# Side-chain changes in a minibinder against the HigA family antidote protein

The target is a bacterial addiction module antidote protein of the HigA family.

Target sequence: MRTRSSSVTTTESGVRRMSIPNTLPIERPPIHPGEILREDFLPDYGLTATALAEAVGVSRQSINELLRERRAVSPEMALRLGKVFGMSAEFWLNLQRSVDLWVAARGLERELAGIRPVEVA

Starting minibinder sequence: MSDEEALQVFKKMIREVYKELGNPEISQVRRAFEKNTDKGGFTAEMFHPFRDALKIVKEEVANQ

All structures and binding outcomes here are computed predictions, not measurements.

## E25S

If the binder undergoes E25S, its complex with the target is predicted to form far more readily. Binder E25, in the loop before helix 2, has no steady contact, whereas serine rests against target D44 and hydrogen bonds to it. The pose shifts, and the backbone of binder I26 also bonds to that aspartate, while binder R30 loses its salt bridge to it. Replacing a negative charge with a small hydroxyl group probably suits this acidic patch. This variant becomes the running best.

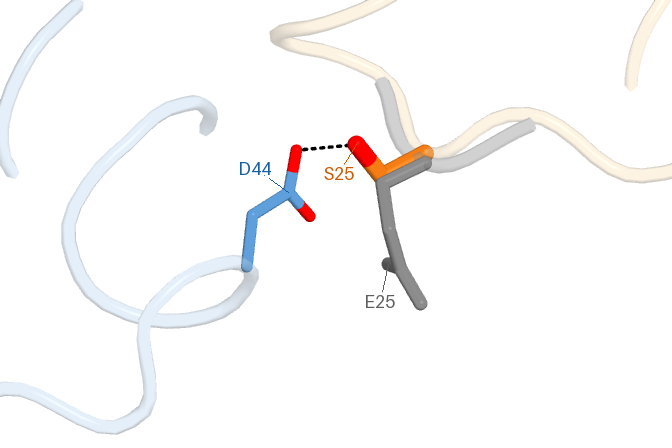
E25S beside target D44, with the old binder laid onto the new pose, the old side chain gray, the new one orange and the target residue blue. Dashes in these pictures mark polar contacts in a single prediction; the discussion ignores those that don't recur across predictions.

## E20K

If the binder is given E20K, it is expected to bind the target worse than the running best. Neither side chain at this helix 1 position holds a target contact, so local contacts do not explain the result. Elsewhere, the shifted pose separates binder M1 from target L24 and binder R30 from target F91. The change is dropped.

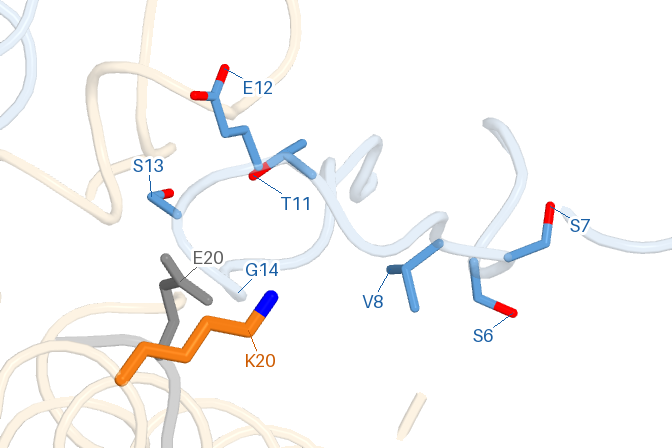
E20K with target residues including T11, E12, S13 and G14.

## T43Q

With T43Q, the modelled interaction is severely undermined. Binder T43, in helix 3, has no steady partner, and the longer glutamine reaches target N94. However, the pose moves, breaking hydrogen bonds from binder E34 to the target S88 backbone and from binder D38 to target S19. The new contact may cost more than it brings, and threonine stays.

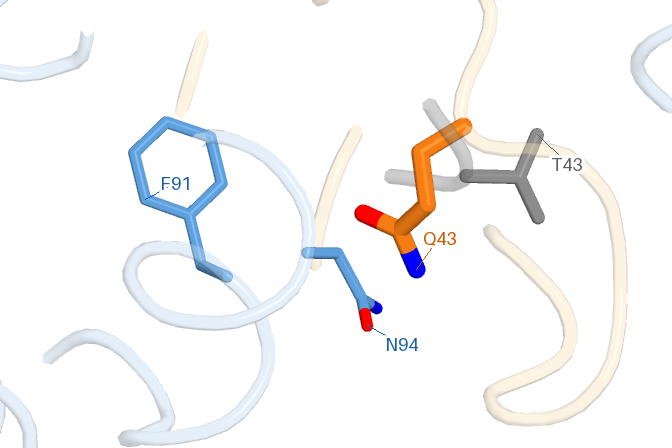
T43Q with target F91 and N94.

## D38E

For D38E, predicted binding deteriorates sharply relative to the running best. Binder D38, in the loop between helices 2 and 3, hydrogen bonds to target S19 and the backbone of target I20. Glutamate keeps neither bond. Since the charge is the same, the extra methylene probably puts the carboxylate out of position. Aspartate is retained.

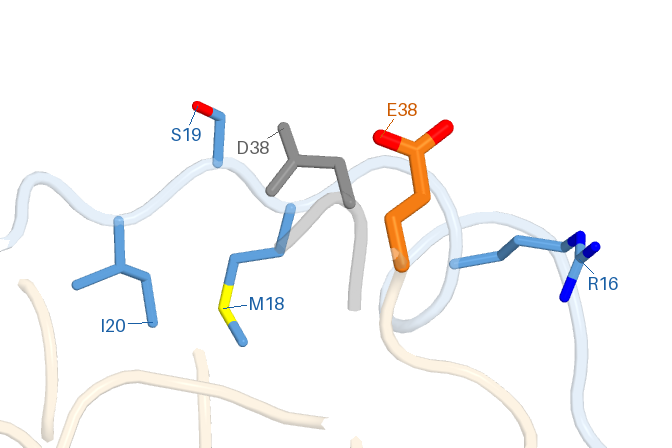
D38E with target R16, M18, S19 and I20.

## H48M

Variant H48M has a computed affinity far below that of the running best. Binder H48, in helix 3, lies against target R28 and I31 and hydrogen bonds to the backbone of target P29. Methionine keeps only the I31 contact, and the shifted pose also breaks the bond between binder S25 and target D44. The site seems to need a hydrogen bond donor, which the methionine side chain lacks. Histidine stays.

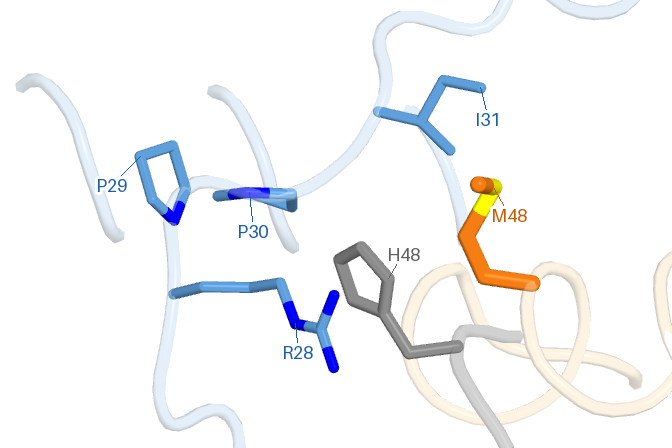
H48M with target R28, P29, P30 and I31.

## R51N

I'd call R51N a predicted loser for binding the target. Binder R51, in helix 3, forms salt bridges with target E35 and E39 and leans on target I31. Asparagine still touches I31 but gives up the bridges. A short, neutral amide is probably a poor match for this cluster of acids, and arginine is kept.

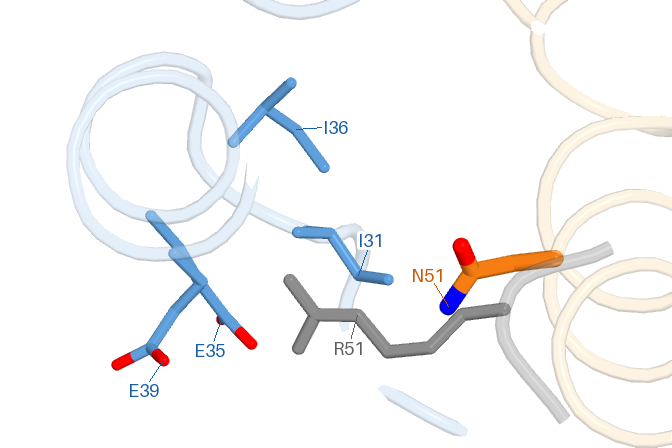
R51N with target I31, E35, I36 and E39.

## E45V

If the binder undergoes E45V, the complex is expected to form far less readily. Binder E45, in helix 3, sits against target L24 and I26, showing that a charged residue can also supply packing. Valine, though hydrophobic, makes no lasting contact in the shifted pose. It may be too short, and its branched shape is less favorable in a helix. The change is dropped.

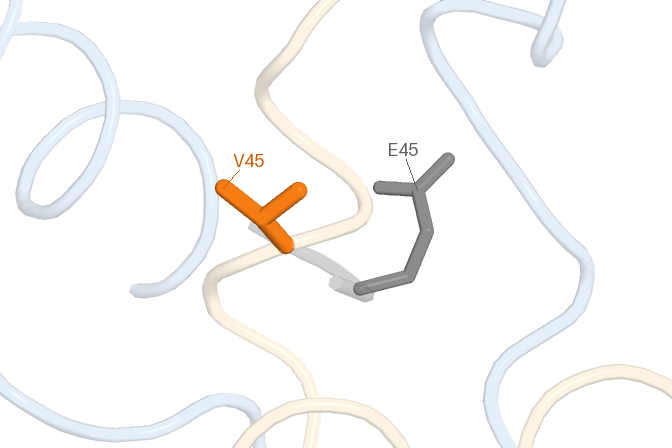
E45V, with the old binder laid onto the new pose and no target residue near enough to draw.

## F42Y

Given F42Y, the binder is predicted to bind the target far worse. Binder F42, at the start of helix 3, touches target F91, and its backbone hydrogen bonds to target N94. Tyrosine instead meets target I26 and S98, while binder D38 loses its hold on target S19. The added hydroxyl may be hard to accommodate in the original position, pushing the binder into a poorer pose. Tyrosine is not carried forward.

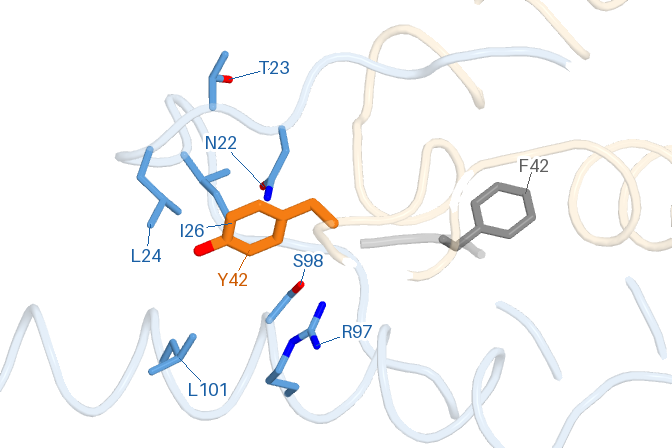
F42Y with target residues including I26 and S98, the old binder overlaid on the new pose.

## K35E

Due to K35E, the predicted interaction is greatly undermined. Neither lysine nor glutamate at this helix 2 position has a steady target partner, so direct contacts offer no explanation. The pose does shift, parting binder S25 from target D44 and binder I26 from target D40. A more negative binder might approach those acids less easily. Lysine stays.

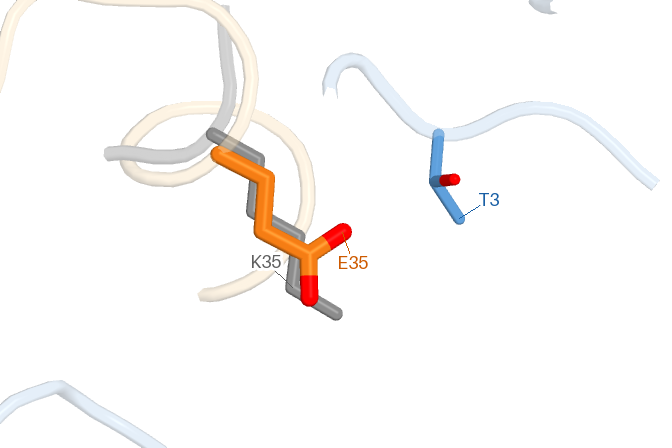
K35E with target T3.

## A44Y

For A44Y, modelled binding deteriorates steeply against the running best. Binder A44, in helix 3, only grazes target I26 and S98. Tyrosine finds no steady contact, and the rearranged complex loses packing between binder F10 and target L24, among other contacts. The large ring probably does not fit without displacing the binder. Alanine is retained.

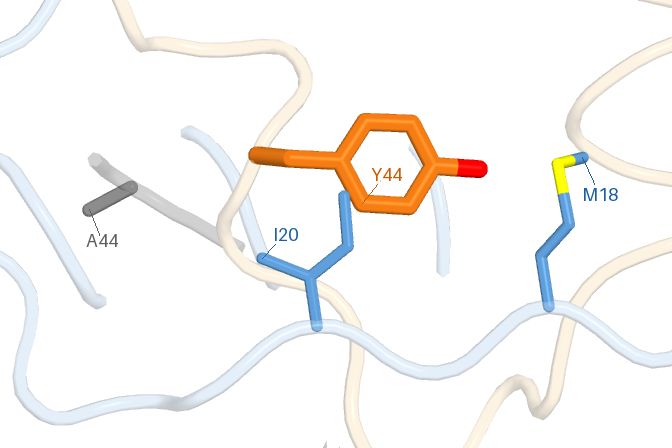
A44Y with target M18 and I20, the old binder overlaid on the new pose.

## R30Y

Variant R30Y has a higher predicted affinity than the running best. Binder R30, in helix 2, forms a salt bridge with target D40 and lies against target F41 and F91. Tyrosine keeps these partners, now hydrogen bonding to D40, and adds target M87. In the new pose, binder I26 also settles against target F41, D44 and Y45. An aromatic ring with a polar tip seems well suited to a hydrophobic patch edged by an acid. The running best now carries E25S/R30Y.

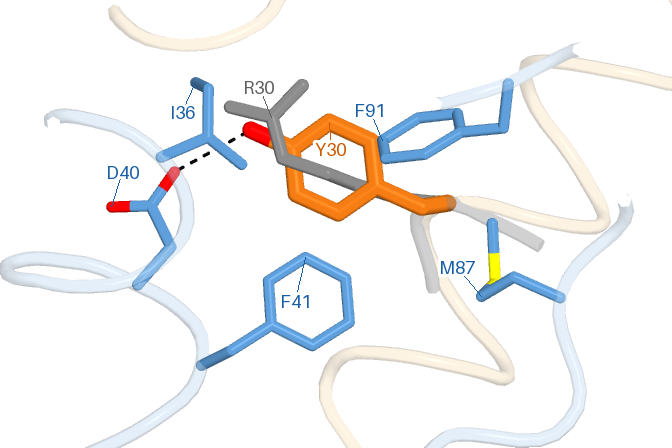
R30Y with target I36, D40, F41, M87 and F91, the old binder overlaid on the new pose.

## Y30E

I'd call Y30E a heavy loser for predicted binding. Glutamate still touches target M87 and F91, but loses the tyrosine's contact with target F41 and its hydrogen bond to target D40. A carboxylate is probably unfavorable both among hydrophobic side chains and near another acid, whereas arginine and tyrosine can each donate a hydrogen bond to D40. Tyrosine stays.

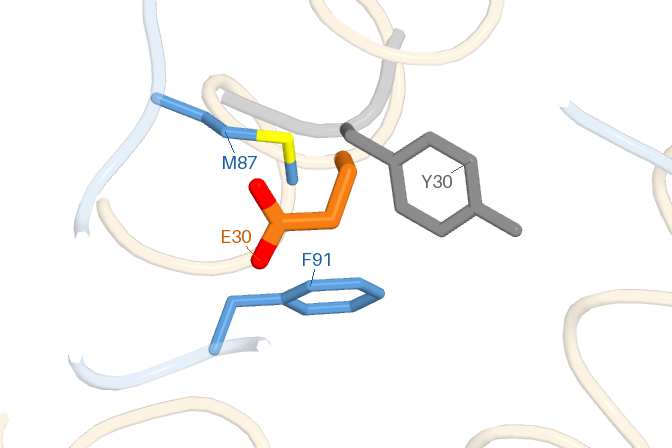
Y30E with target M87 and F91, the old binder overlaid on the new pose.

## R51Q

If the binder undergoes R51Q, the complex is predicted to form far less readily. In the running best, binder R51 makes salt bridges with target E35, E39 and D40. Glutamine still touches target I31 and hydrogen bonds to D40, but cannot pair charges. Together with R51N, this suggests that a neutral amide of either length cannot replace arginine's charge and reach. The change is dropped.

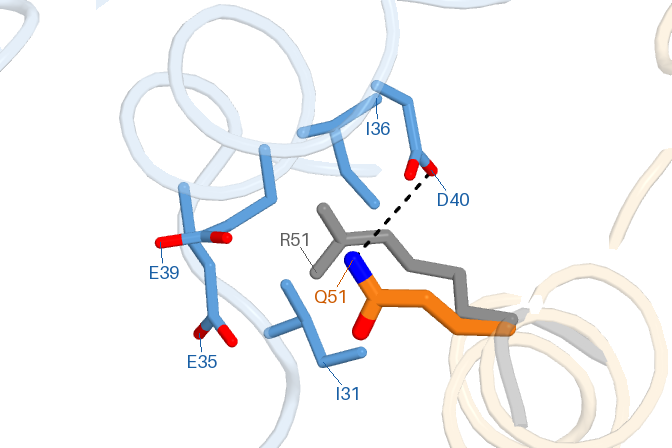
R51Q with target I31, E35, I36, E39 and D40, the old binder overlaid on the new pose.

## S27L

If the binder is given S27L, it is expected to bind the target worse. Binder S27, in helix 2, hydrogen bonds to target Y45 and the backbone of target F85. Leucine trades these bonds for packing against target F41, Y45, F85 and M87, and binder R51 loses its bridge to target E39. Broader hydrophobic contact apparently does not repay the lost polar bonds. Serine is kept.

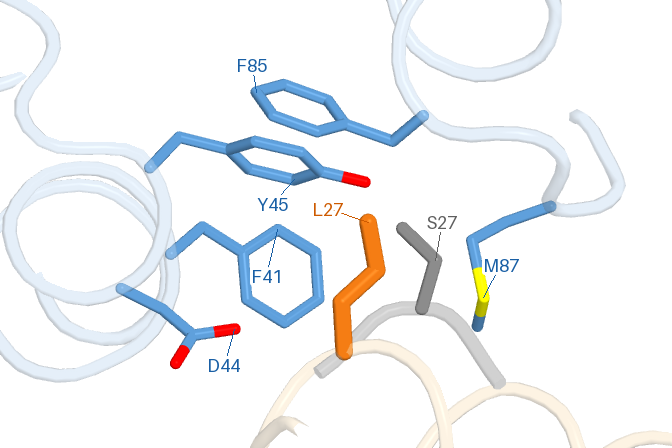
S27L with target F41, D44, Y45, F85 and M87.

## R31L

With R31L, the computed strength of the interaction is essentially undisturbed. Binder R31, in helix 2, hydrogen bonds to the backbone of target G86 and rests on target M87. Leucine keeps only the M87 contact, which suggests that the hydrogen bond adds little on balance. The running best keeps arginine.

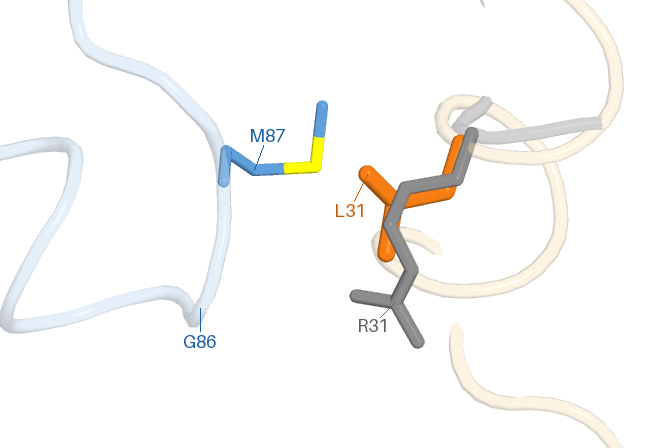
R31L with target G86 and M87, the old binder overlaid on the new pose.

## A44S

For A44S, predicted binding persists about unchanged. Binder A44 now sits against target P30, and serine does the same despite a shift in pose. Set beside A44Y, this suggests that small size matters more here than polarity. The change is not carried forward.

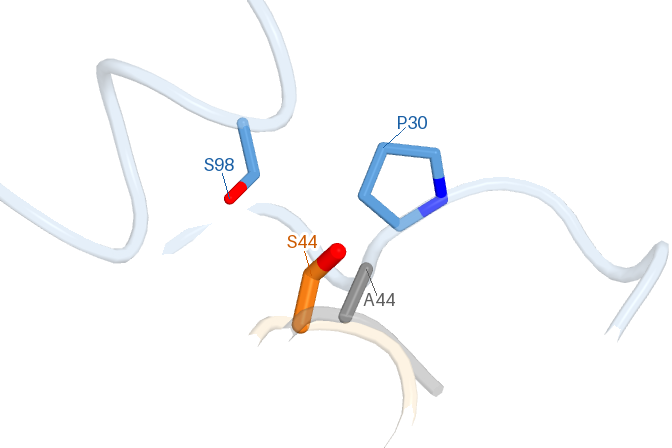
A44S with target P30 and S98, the old binder overlaid on the new pose.

## F42M

Variant F42M shows increased computed affinity relative to the running best. Binder F42 touches target F91, while methionine has no steady target contact, so its own contacts do not explain the gain. As the pose shifts, binder M1, M13 and E45 gain contacts with target P21, M18 and L24, respectively. A flexible side chain may let the binder settle in a way that neither aromatic ring allows. The running best now carries E25S/R30Y/F42M.

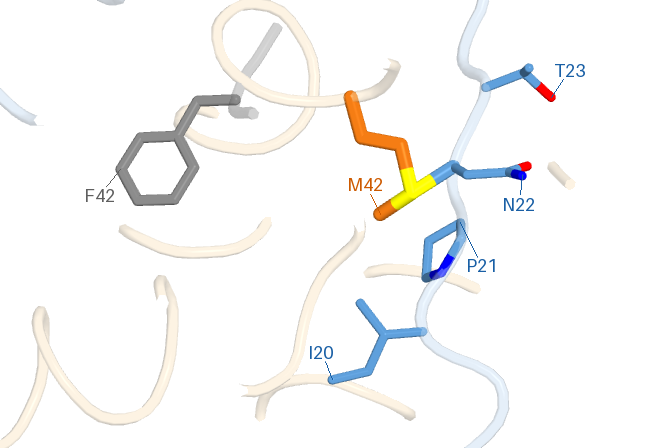
F42M with target I20, P21, N22 and T23, the old binder overlaid on the new pose.

## E34D

I'd call E34D a loser for modelled binding. Binder E34, in helix 2, lies against target F91. Aspartate instead touches target M87 and hydrogen bonds to the side chain and backbone of target S88. Meanwhile, binder F10, M13 and I26 lose their packing with target I20, M18 and F41, respectively. The shorter side chain may win its bonds at the expense of the wider fit. Glutamate stays.

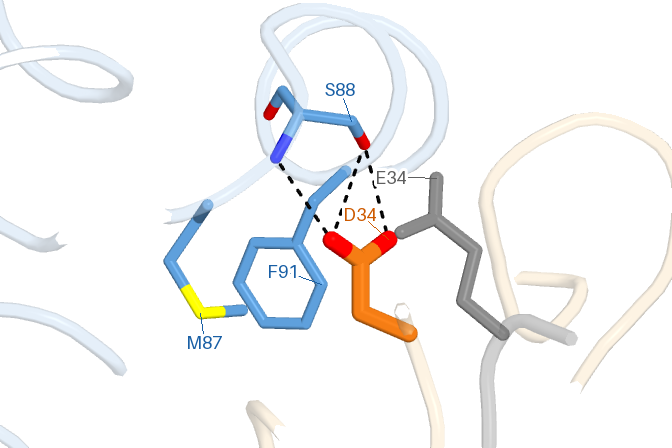
E34D with target M87, S88 and F91.

## S27V

If the binder undergoes S27V, the complex is expected to form less readily. Valine contacts target F41, D44 and Y45, and its backbone bonds to D44, but the serine's hydrogen bonds to target Y45 and the F85 backbone disappear. As with leucine, a nonpolar side chain seems unable to make up for the small hydroxyl group. Serine is retained.

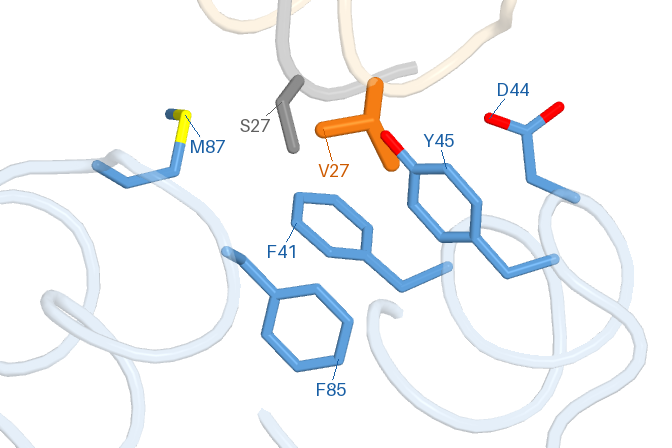
S27V with target F41, D44, Y45, F85 and M87.

## The overall best design

The best design carries E25S/R30Y/F42M. It is predicted to bind far better than the start, and its interface is modelled with confidence.

Final sequence: MSDEEALQVFKKMIREVYKELGNPSISQVYRAFEKNTDKGGMTAEMFHPFRDALKIVKEEVANQ

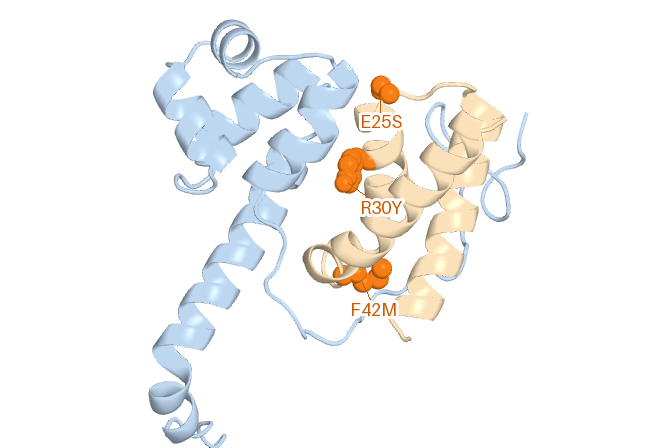
The whole final complex, with the target pale blue, the binder pale orange and the side chains changed by E25S/R30Y/F42M as orange spheres.

## What this target wants from a binder

The predictions favor a binder whose helix 2 covers the hydrophobic patch of target F41, M87 and F91 while bonding to its polar rim. Tyrosine at binder position 30 does both, helped by binder I26. Position 27 does better with a small hydrogen bonding serine than with leucine or valine, and position 34 with glutamate than with aspartate. Serine is favored over glutamate at binder position 25, although it holds no steady contact in the final complex.

On binder helix 3, the predictions favor arginine at 51 for target E35, E39 and D40, histidine at 48 for the target P29 backbone, and glutamate over valine at 45 for target L24 and I26. Binder position 42 does best with flexible methionine, and position 44 with a small side chain. Binder F10, M13, M46 and F47 add hydrophobic contacts, though no variant tests them, while position 31 tolerates leucine.

The predictions disfavor neutral amides at binder position 51, glutamate at 30 and tyrosine at 42 or 44. They also disfavor E20K, K35E, D38E and T43Q, so a position without a steady contact in the final complex is not necessarily free to change. New local contacts can accompany weaker predicted binding, so each change is best judged by its effect on the whole interface.